# Substitutions in a minibinder against FliJ

The starting design is a 65-residue minibinder whose three helices lie against a helical face of the flagellar export protein FliJ from Bacillaceae.

Target: MSFRYTLQKVLEIKEKDKQEKQQMYITATQTFEETATQLYNLLKRKEEIESDYRTKLEKGIVVFELQRHQSVMSGLQRNIEEQQFKTNVAREQMVQTQDVLTKSSIDVKTFEIMKERKYEQYLFEEKAKENQFMDEISVQLYVNRNKVRA

Starting design: MSSAARALAEFFSSEGFESLEEGFEAVGDAFERAEERGELDPIEEPFLRLFRRFQEDYREERRRQ

Predicted starting complex, target first:
């Protein structure tokens, strides 16, 4: 089979571009997982501290313990807000890299479909050449048959 | 925005939930509805996997109490 796709090198370039975008998405996903995991740990710590404080209130609490709790919670809340911002930025980057990867995937698909259509056209043209050759042979055989009887 | 993506955003917001348990339930419900309708956006699949991991960790810690 001698089918040759004139845009094969362009398809290969688009495939490489897609792979690069895929790696960018993977990296962005890893960053999101890291930042979201840290945020989850901070939120879990906040619940633990609130639960411990509630237990102490049931037993009675002195003013020093109340002030310490308020100081700890204030620091933790600042850390949560910082981590929440980082997690949201990472989420946005992940969404953006997914969008870019999707567009790159469509580019590859477009050239693949074009290649498929060119291959179908090639097969159609090869069939037409075969039919024309067979018709020409049939005409020549008919002409020769009439000459032989002469 | 899909309801699953909105629920994830609310989970990571300071205003979304009074407790982690409520947040896990709300986000889980949003993902279940999207999955049942066959409308789960592929972009949300890593969020779902991570969310399920947090949910399982939280449930295991509650069982130890």
């Amino acid at each position: 089979m001698s089918f040759r796709y004139t845009l094969q090198k362009v398809l290969e370039i688009k495939e490489k571009d897609k792979q690069e975008k895929q790696q960018m998405y993977i990296t962005a996903t890893q960053t999101f997982e890291e930042t979201a995991t840290q945020l989850y740990n901070l939120l879990k710590r906040k619940e633990e501290i609130e639960s411990d404080y509630r237990t102490k209130l049931e037993k009675g609490i002195v003013v020093f313990e109340l002030q310490r709790h308020q100081s700890v919670m204030s620091g933790l809340q600042r850390n949560i807000e910082e981590q929440q911002f980082k997690t949201n930025v990472a989420r946005e980057q992940m969404v953006q890299t997914q969008d870019v990867l999707t567009k790159s995937s469509i580019d590859v698909k477009t050239f693949e479909i074009m290649k498929e259509r060119k291959y179908e056209q090639y097969l159609f043209e090869e069939k037409a050449k075969e039919n024309q050759f067979m018709d020409e042979i049939s005409v020549q055989l008919y002409v020769n048959r009439n000459k032989v009887r002469a | 925005m899909s309801s699953a993506a909105r629920a994830l955003a609310e989970f990571f917001s300071s205003e979304g939930f009074e407790s982690l348990e409520e947040g896990f339930e709300a986000v889980g419900d949003a993902f279940e509805r999207a999955e049942e309708r066959g409308e789960l956006d592929p972009i949300e699949e890593p969020f779902l996997r991570l969310f399920r991991r947090f949910q399982e960790d939280y449930r295991e810690e509650r069982r130890r109490q």

Binder Phe12, Phe47, Leu50 and Phe54 cover a largely nonpolar stretch around target Phe32 and Ala36. Binder Phe24, Phe54 and Asp57 surround target Tyr40, while Leu20 and Glu61 reach the charged region beyond it. All structures and outcomes are computed, and none has experimental confirmation.

## Round 1: aspartate 57 to serine, glutamate 61 to arginine

Both original residues form salt bridges with target Lys44, and Asp57 hydrogen-bonds to target Tyr40. The variant's predicted interaction loses much strength against the running best, here the starting design. No reliable binding geometry emerges. Removing the acids while adding positive charge beside Lys44 may create repulsion.

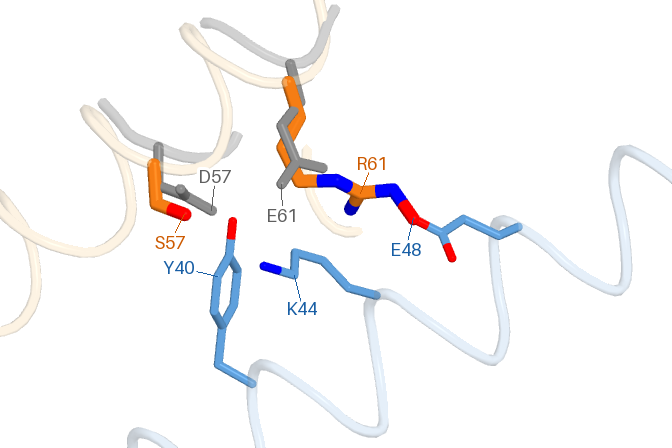
Ser57 and Arg61 (orange) replace the old side chains (gray) near target Tyr40, Lys44 and Glu48 (blue). The close-ups each come from a single predicted structure, whose polar contacts are dashed; the text counts only contacts that most of the models share.

## Round 2: phenylalanine 24 to leucine, phenylalanine 47 to asparagine, aspartate 57 to isoleucine, glutamate 61 to aspartate

Phe47 rests on target Phe32, Arg91 and Met94, and the others engage target Tyr40 or Lys44. Applied to the running best, these substitutions are predicted to strongly disfavor binding. The binder's placement becomes uncertain, possibly in part because small, polar asparagine cannot replace a ring's packing.

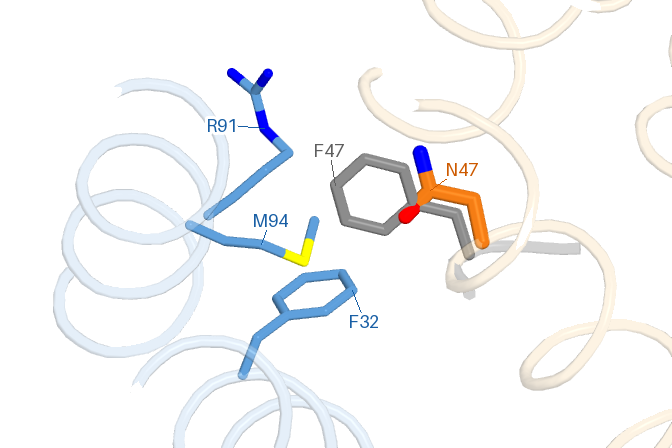
Phenylalanine 47 to asparagine, with target Phe32, Arg91 and Met94.

## Round 3: leucine 20 to glutamine, phenylalanine 24 to tyrosine

Leu20 lies against target Leu43, Lys44 and Glu47, and Phe24 against target Tyr40. The variant is modelled as a much weaker binder, without a dependable pose. Both substitutions put polar groups into packed positions, where shedding water may be costly.

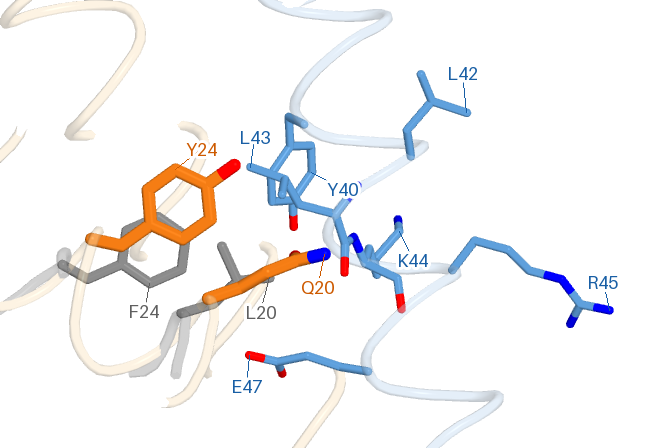
Gln20 and Tyr24 overlaid on the earlier pose, with target Tyr40, Leu42, Leu43, Lys44, Arg45 and Glu47.

## Round 4: phenylalanine 12 to glutamate, serine 13 to threonine

Phe12 covers target Ala36, Leu39 and Thr87, while Ser13 grazes target Gln84. The computed interaction loses strength, and its geometry is uncertain. A carboxylate probably suits this nonpolar patch poorly.

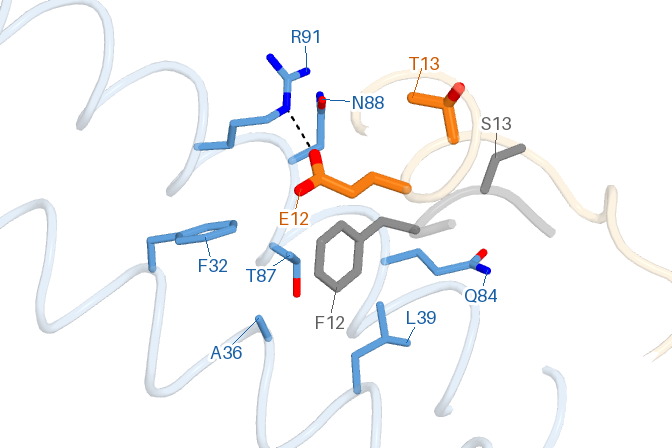
Glu12 and Thr13 substituted near target Phe32, Ala36, Leu39, Gln84, Thr87, Asn88 and Arg91.

## Round 5: leucine 20 to tryptophan, isoleucine 43 to asparagine

Leu20 sits by target Leu43, and binder Ile43 meets target Gln98. The pair is predicted to disfavor binding. Trp20 reaches target Tyr40 and hydrogen-bonds to target Glu47 and the Leu43 backbone, while Asn43 adds a backbone hydrogen bond with target Tyr25. These added contacts do not explain the loss.

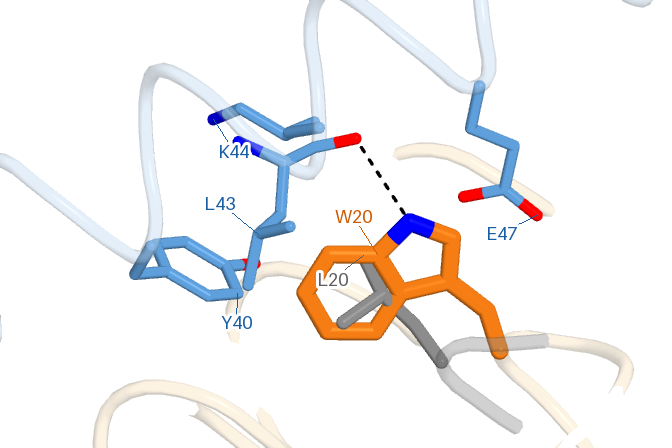
Leucine 20 to tryptophan, with target Tyr40, Leu43, Lys44 and Glu47.

## Round 6: leucine 20 to lysine, phenylalanine 54 to tryptophan

Leu20 touches target Lys44, and Phe54 covers target Ala36, Thr37 and Tyr40. The variant is expected to be a far weaker binder and has no clear placement. Repulsion from Lys44 and crowding by the larger ring are both plausible.

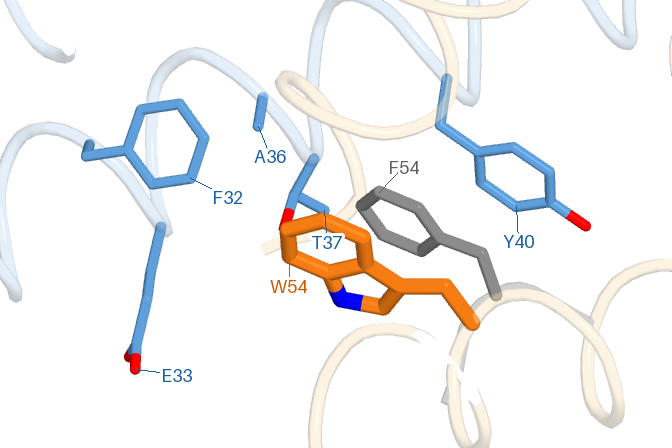
Trp54 overlaid on the earlier pose, with target Phe32, Glu33, Ala36, Thr37 and Tyr40.

## Round 7: phenylalanine 12 to glutamate, leucine 20 to arginine, proline 46 to phenylalanine, tyrosine 58 to asparagine

Phe12 and Leu20 contact target Leu39 and Leu43 respectively, Pro46 meets target Thr29 and Met94, and Tyr58 hydrogen-bonds to target Glu47. The predicted interaction weakens greatly, leaving no trustworthy pose. Charging two nonpolar anchors likely contributes.

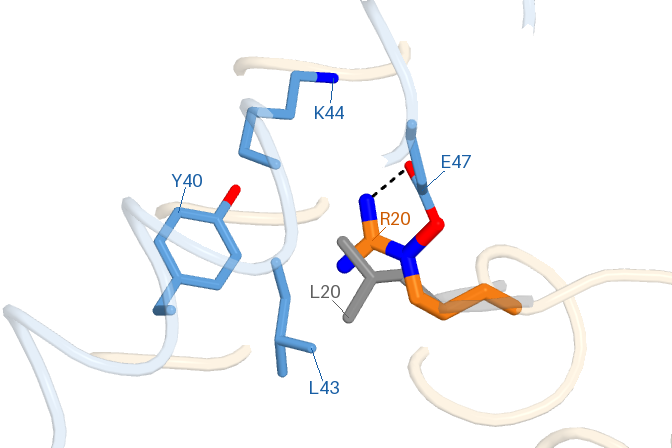
Leucine 20 to arginine, with target Tyr40, Leu43, Lys44 and Glu47.

## Round 8: serine 14 to threonine, isoleucine 43 to valine, phenylalanine 47 to leucine, phenylalanine 54 to histidine

In order, the original residues contact target Gln84, Gln98, Phe32 and Tyr40. Together the substitutions strongly disfavor modelled binding. The interface is unresolved, but exchanging both phenylalanines for smaller or more polar residues may thin its hydrophobic center.

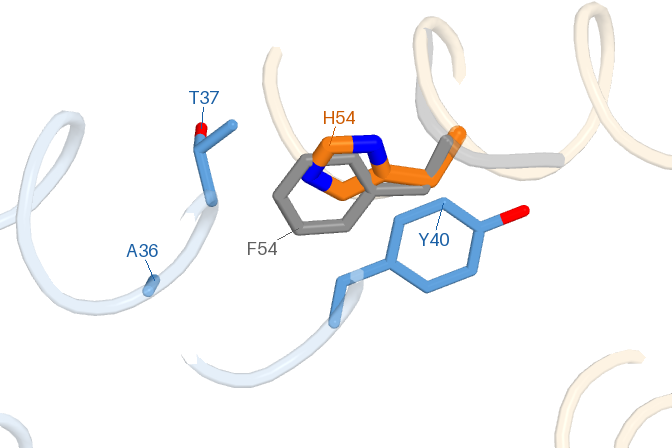
Phenylalanine 54 to histidine, with target Ala36, Thr37 and Tyr40.

## Round 9: leucine 20 to proline, tyrosine 58 to arginine

Both original residues engage target Glu47. The variant is predicted to bind far more weakly and cannot be placed reliably. Proline may distort the second helix, and arginine may not reproduce tyrosine's hydrogen bond.

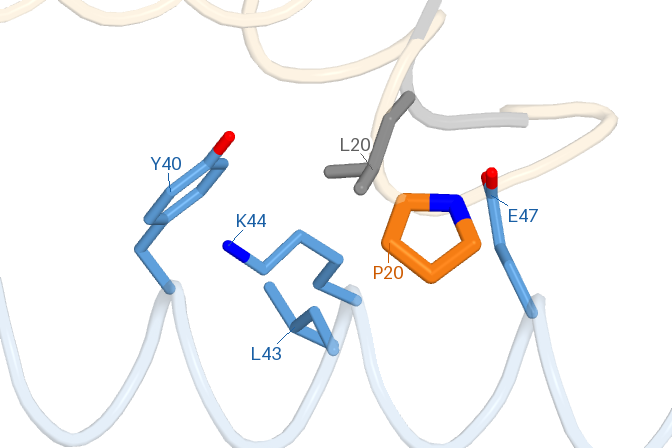
Pro20 overlaid on the earlier pose, with target Tyr40, Leu43, Lys44 and Glu47.

## Round 10: serine 13 to valine, leucine 20 to histidine

Ser13 only brushes target Gln84, whereas Leu20 nestles against target Leu43. The computed interaction loses much of its strength, with no settled geometry. Polar histidine may be a poor match for leucine's site, though its effect is not isolated.

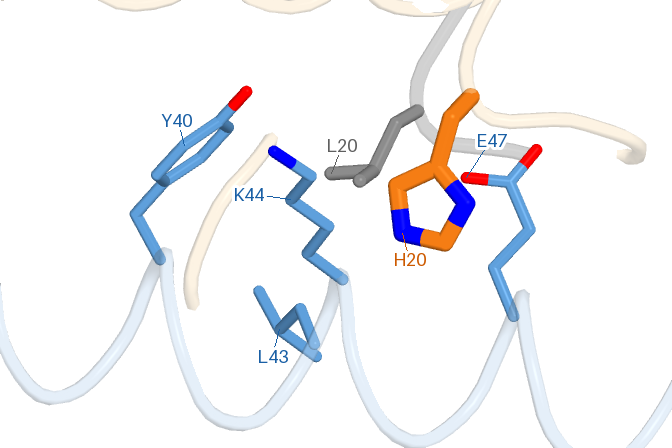
Leucine 20 to histidine, with target Tyr40, Leu43, Lys44 and Glu47.

## Round 11: phenylalanine 24 to tryptophan, tyrosine 58 to asparagine

Both original residues border target Tyr40, and Tyr58 bonds to target Glu47. The substitutions are predicted to disfavor binding heavily. The new contacts are uncertain, but tryptophan may crowd Tyr40 while asparagine falls short of Glu47.

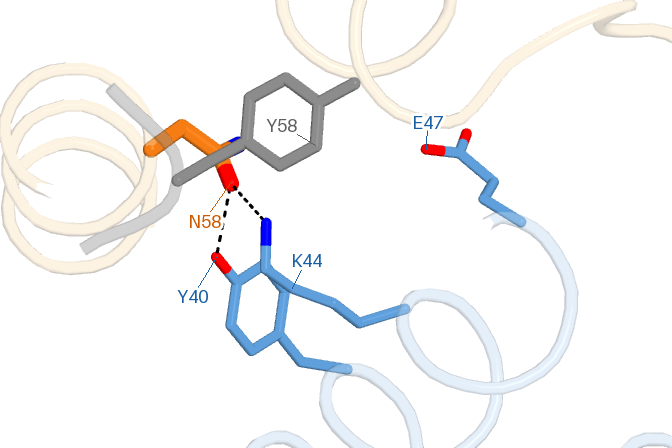
Tyrosine 58 to asparagine, with target Tyr40, Lys44 and Glu47.

## Round 12: phenylalanine 12 to alanine, phenylalanine 54 to alanine

These rings flank target Ala36. The variant is a far weaker binder in the prediction and lacks a defined pose. Methyl groups probably leave the shallow surface around Ala36 uncovered.

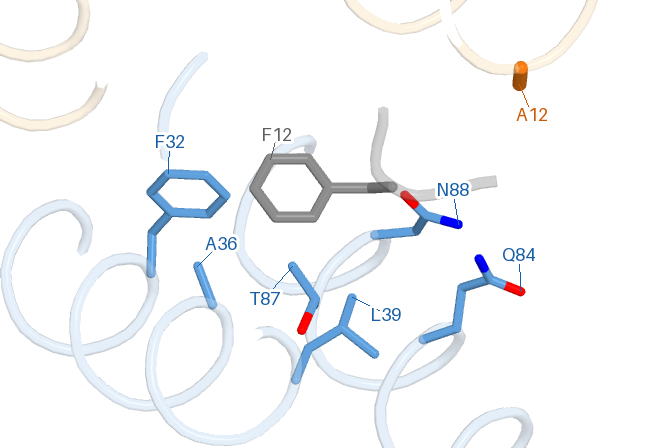
Ala12 overlaid on the earlier pose, with target Phe32, Ala36, Leu39, Gln84, Thr87 and Asn88.

## Round 13: proline 46 to isoleucine, phenylalanine 54 to methionine, aspartate 57 to glutamate, glutamate 61 to tyrosine

Pro46 meets target Thr29 and Met94, Phe54 covers target Ala36, and the acids pair with target Lys44. The predicted interaction roughly keeps the strength of the running best, and the variant is not adopted.

Ile46 and Met54 retain their predecessors' packing partners. The salt bridges disappear, but Tyr61 lies against target Lys44 and Glu48, and Tyr58 against target Tyr40. Added packing may offset the lost polar bonds.

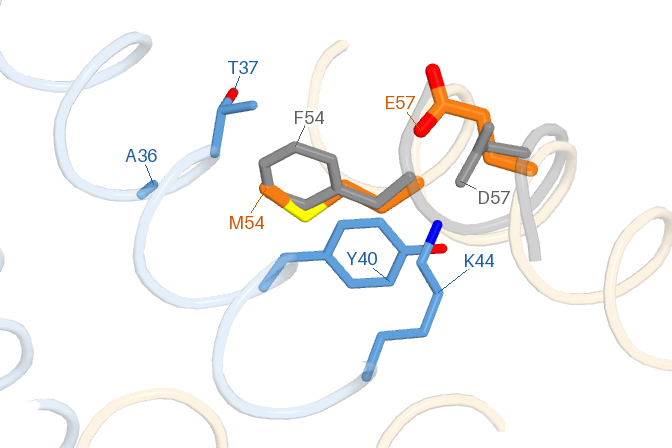
Met54 and Glu57 substituted near target Ala36, Thr37, Tyr40 and Lys44.

## Round 14: serine 13 to arginine, aspartate 41 to serine

Ser13 lightly touches target Gln84, and Asp41 sits in a loop without lasting target contact. The pair is predicted to favor binding and enters the running best. Arg13 makes a backbone hydrogen bond with Gln84, while Ser41 stays off the interface. That bond may help, as may a less negative binder facing target glutamates.

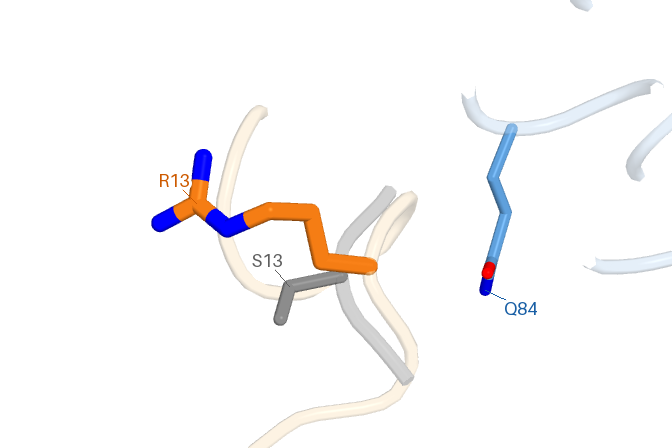
Serine 13 to arginine, with target Gln84.

## Round 15: leucine 8 to methionine, proline 46 to valine

Leu8 has no persistent target contact, and Pro46 now rests only on target Met94. The variant is modelled as a much stronger binder and becomes the running best.

Val46 reaches target Thr29 and Phe32 as well as Met94. Binder Pro42 and Ile43 gain packing with target Gln98 and Met94 respectively. Branched valine plausibly seats the start of the third helix more closely, although Met8, still away from the target, could act indirectly.

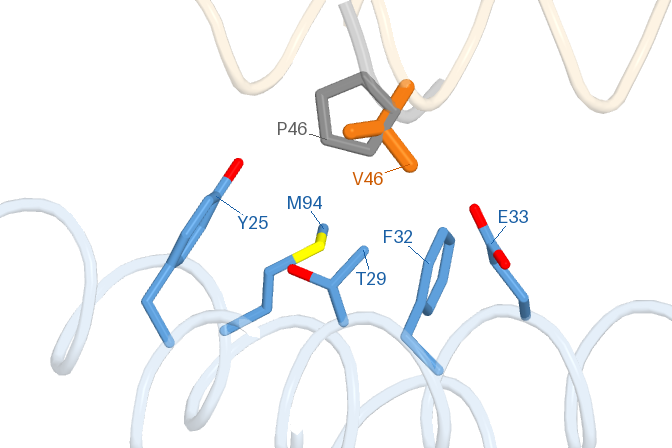
Proline 46 to valine, with target Tyr25, Thr29, Phe32, Glu33 and Met94.

## Round 16: phenylalanine 11 to isoleucine, phenylalanine 12 to tyrosine, serine 19 to threonine, aspartate 57 to leucine

Phe11 and Ser19 skim the target, Phe12 fits against target Phe32, Ala36 and Leu39, and Asp57 bonds to target Tyr40 and Lys44. The computed interaction weakens sharply, and the pose becomes unreliable. A buried hydroxyl at position 12 or the loss of Asp57's bonds could contribute.

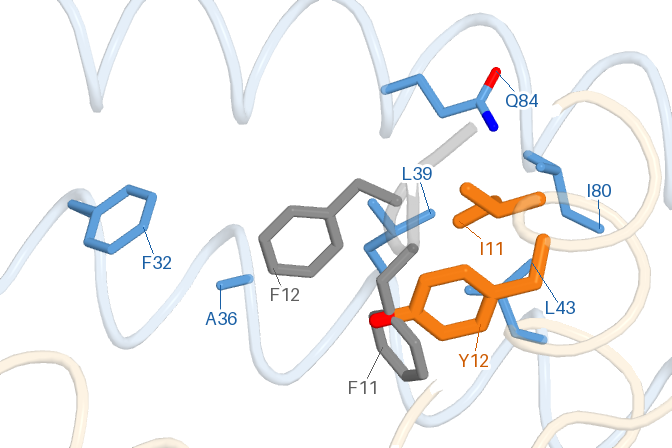
Tyr12 and Ile11 overlaid on the earlier pose, with target Phe32, Ala36, Leu39, Leu43, Ile80 and Gln84.

## Round 17: leucine 20 to proline, phenylalanine 24 to isoleucine, leucine 50 to phenylalanine, phenylalanine 54 to arginine

Leu50 contacts target Phe32 and Glu33, and the others pack around target Tyr40 and Leu43. The set strongly disfavors predicted binding, with no credible placement. A helix-breaking proline and a buried charge are likely liabilities.

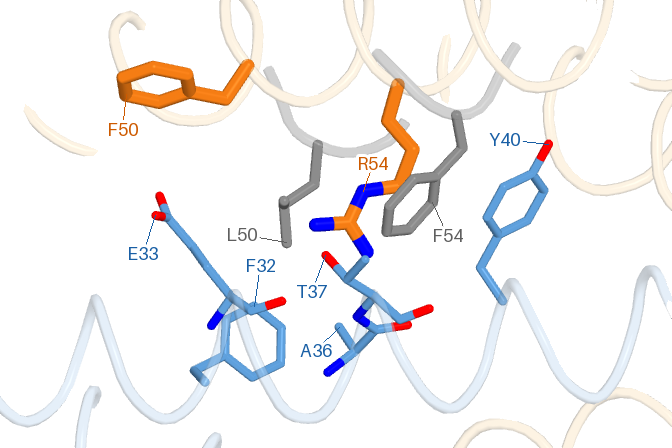
Arg54 and Phe50 overlaid on the earlier pose, with target Phe32, Glu33, Ala36, Thr37 and Tyr40.

## Round 18: alanine 7 to arginine, alanine 9 to leucine, phenylalanine 11 to leucine, isoleucine 43 to valine

Neither alanine holds a target contact, Phe11 grazes target Leu43, and binder Ile43 meets target Met94, Val95 and Gln98. The variant is predicted to be the stronger binder, and all four substitutions carry forward.

Leu9 now lies against target Arg91, while Arg7 and Leu11 remain peripheral. Val43 and binder Phe47 lose Met94, and binder Arg13 approaches the like-charged Arg91. Leucine's new packing may outweigh these costs, but no variant isolates it.

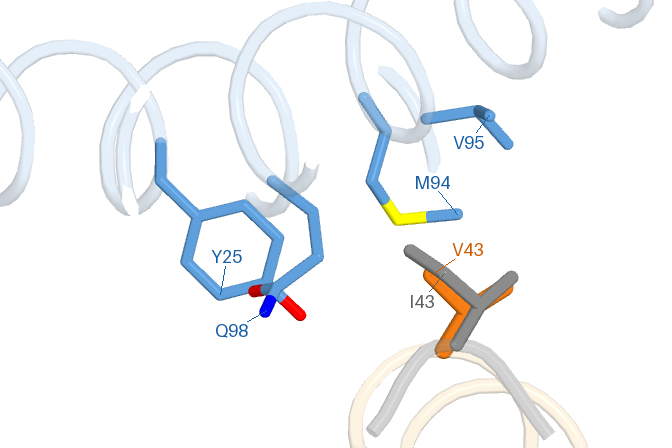
Isoleucine 43 to valine, with target Tyr25, Met94, Val95 and Gln98.

## Round 19: leucine 9 to phenylalanine, proline 42 to alanine, leucine 50 to methionine, tyrosine 58 to histidine

In order, the original residues contact target Arg91, Gln98, Phe32 and Glu47. The modelled interaction loses much strength against the running best. Phe9 adds target Thr87 and Asn88, but Ala42 scarcely reaches Gln98, Met50 and binder Phe12 lose Phe32, and His58 loses Glu47. Gains at the edge apparently cannot repay these losses.

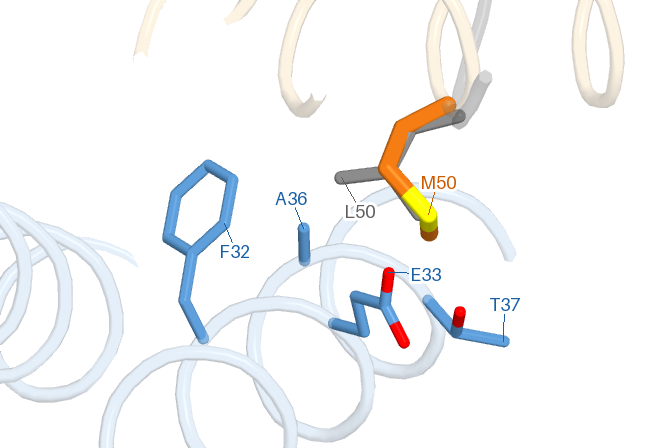
Leucine 50 to methionine, with target Phe32, Glu33, Ala36 and Thr37.

## The resulting design and what FliJ favors

The best design comes from round 18 and is predicted to bind far better than the start, with a confidently modelled interface. It carries Arg7, Met8, Leu9, Leu11, Arg13, Ser41, Val43 and Val46.

Final design: MSSAARRMLELFRSEGFESLEEGFEAVGDAFERAEERGELSPVEEVFLRLFRRFQEDYREERRRQ

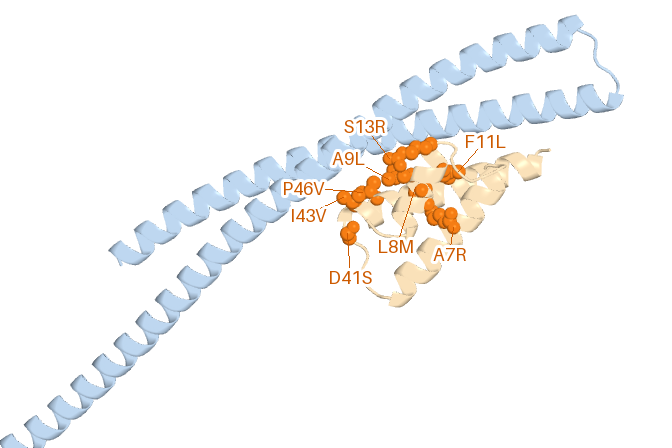
The final complex, with the target pale blue, the binder pale orange and substituted side chains as orange spheres.

The predictions favor a hydrophobic center, with binder Phe12, Phe47, Leu50 and Phe54 over target Phe32 and Ala36, Phe24 against target Tyr40, and Leu20 against target Leu43. Methionine appears tolerable at position 54. At the charged end, they favor Tyr58 bonding to target Glu47 and acids at 57 and 61 facing target Lys44, although packing may replace those salt bridges.

Predicted gains accompany branched nonpolar residues at the margins, Val46 by target Thr29 and Met94 and Leu9 by target Arg91, as well as Arg13. Because every round combines substitutions, these individual preferences remain inferences. The predictions argue against charged or polar residues in the center, alanine in place of its rings, tryptophan at 20, 24 or 54, and proline at 20.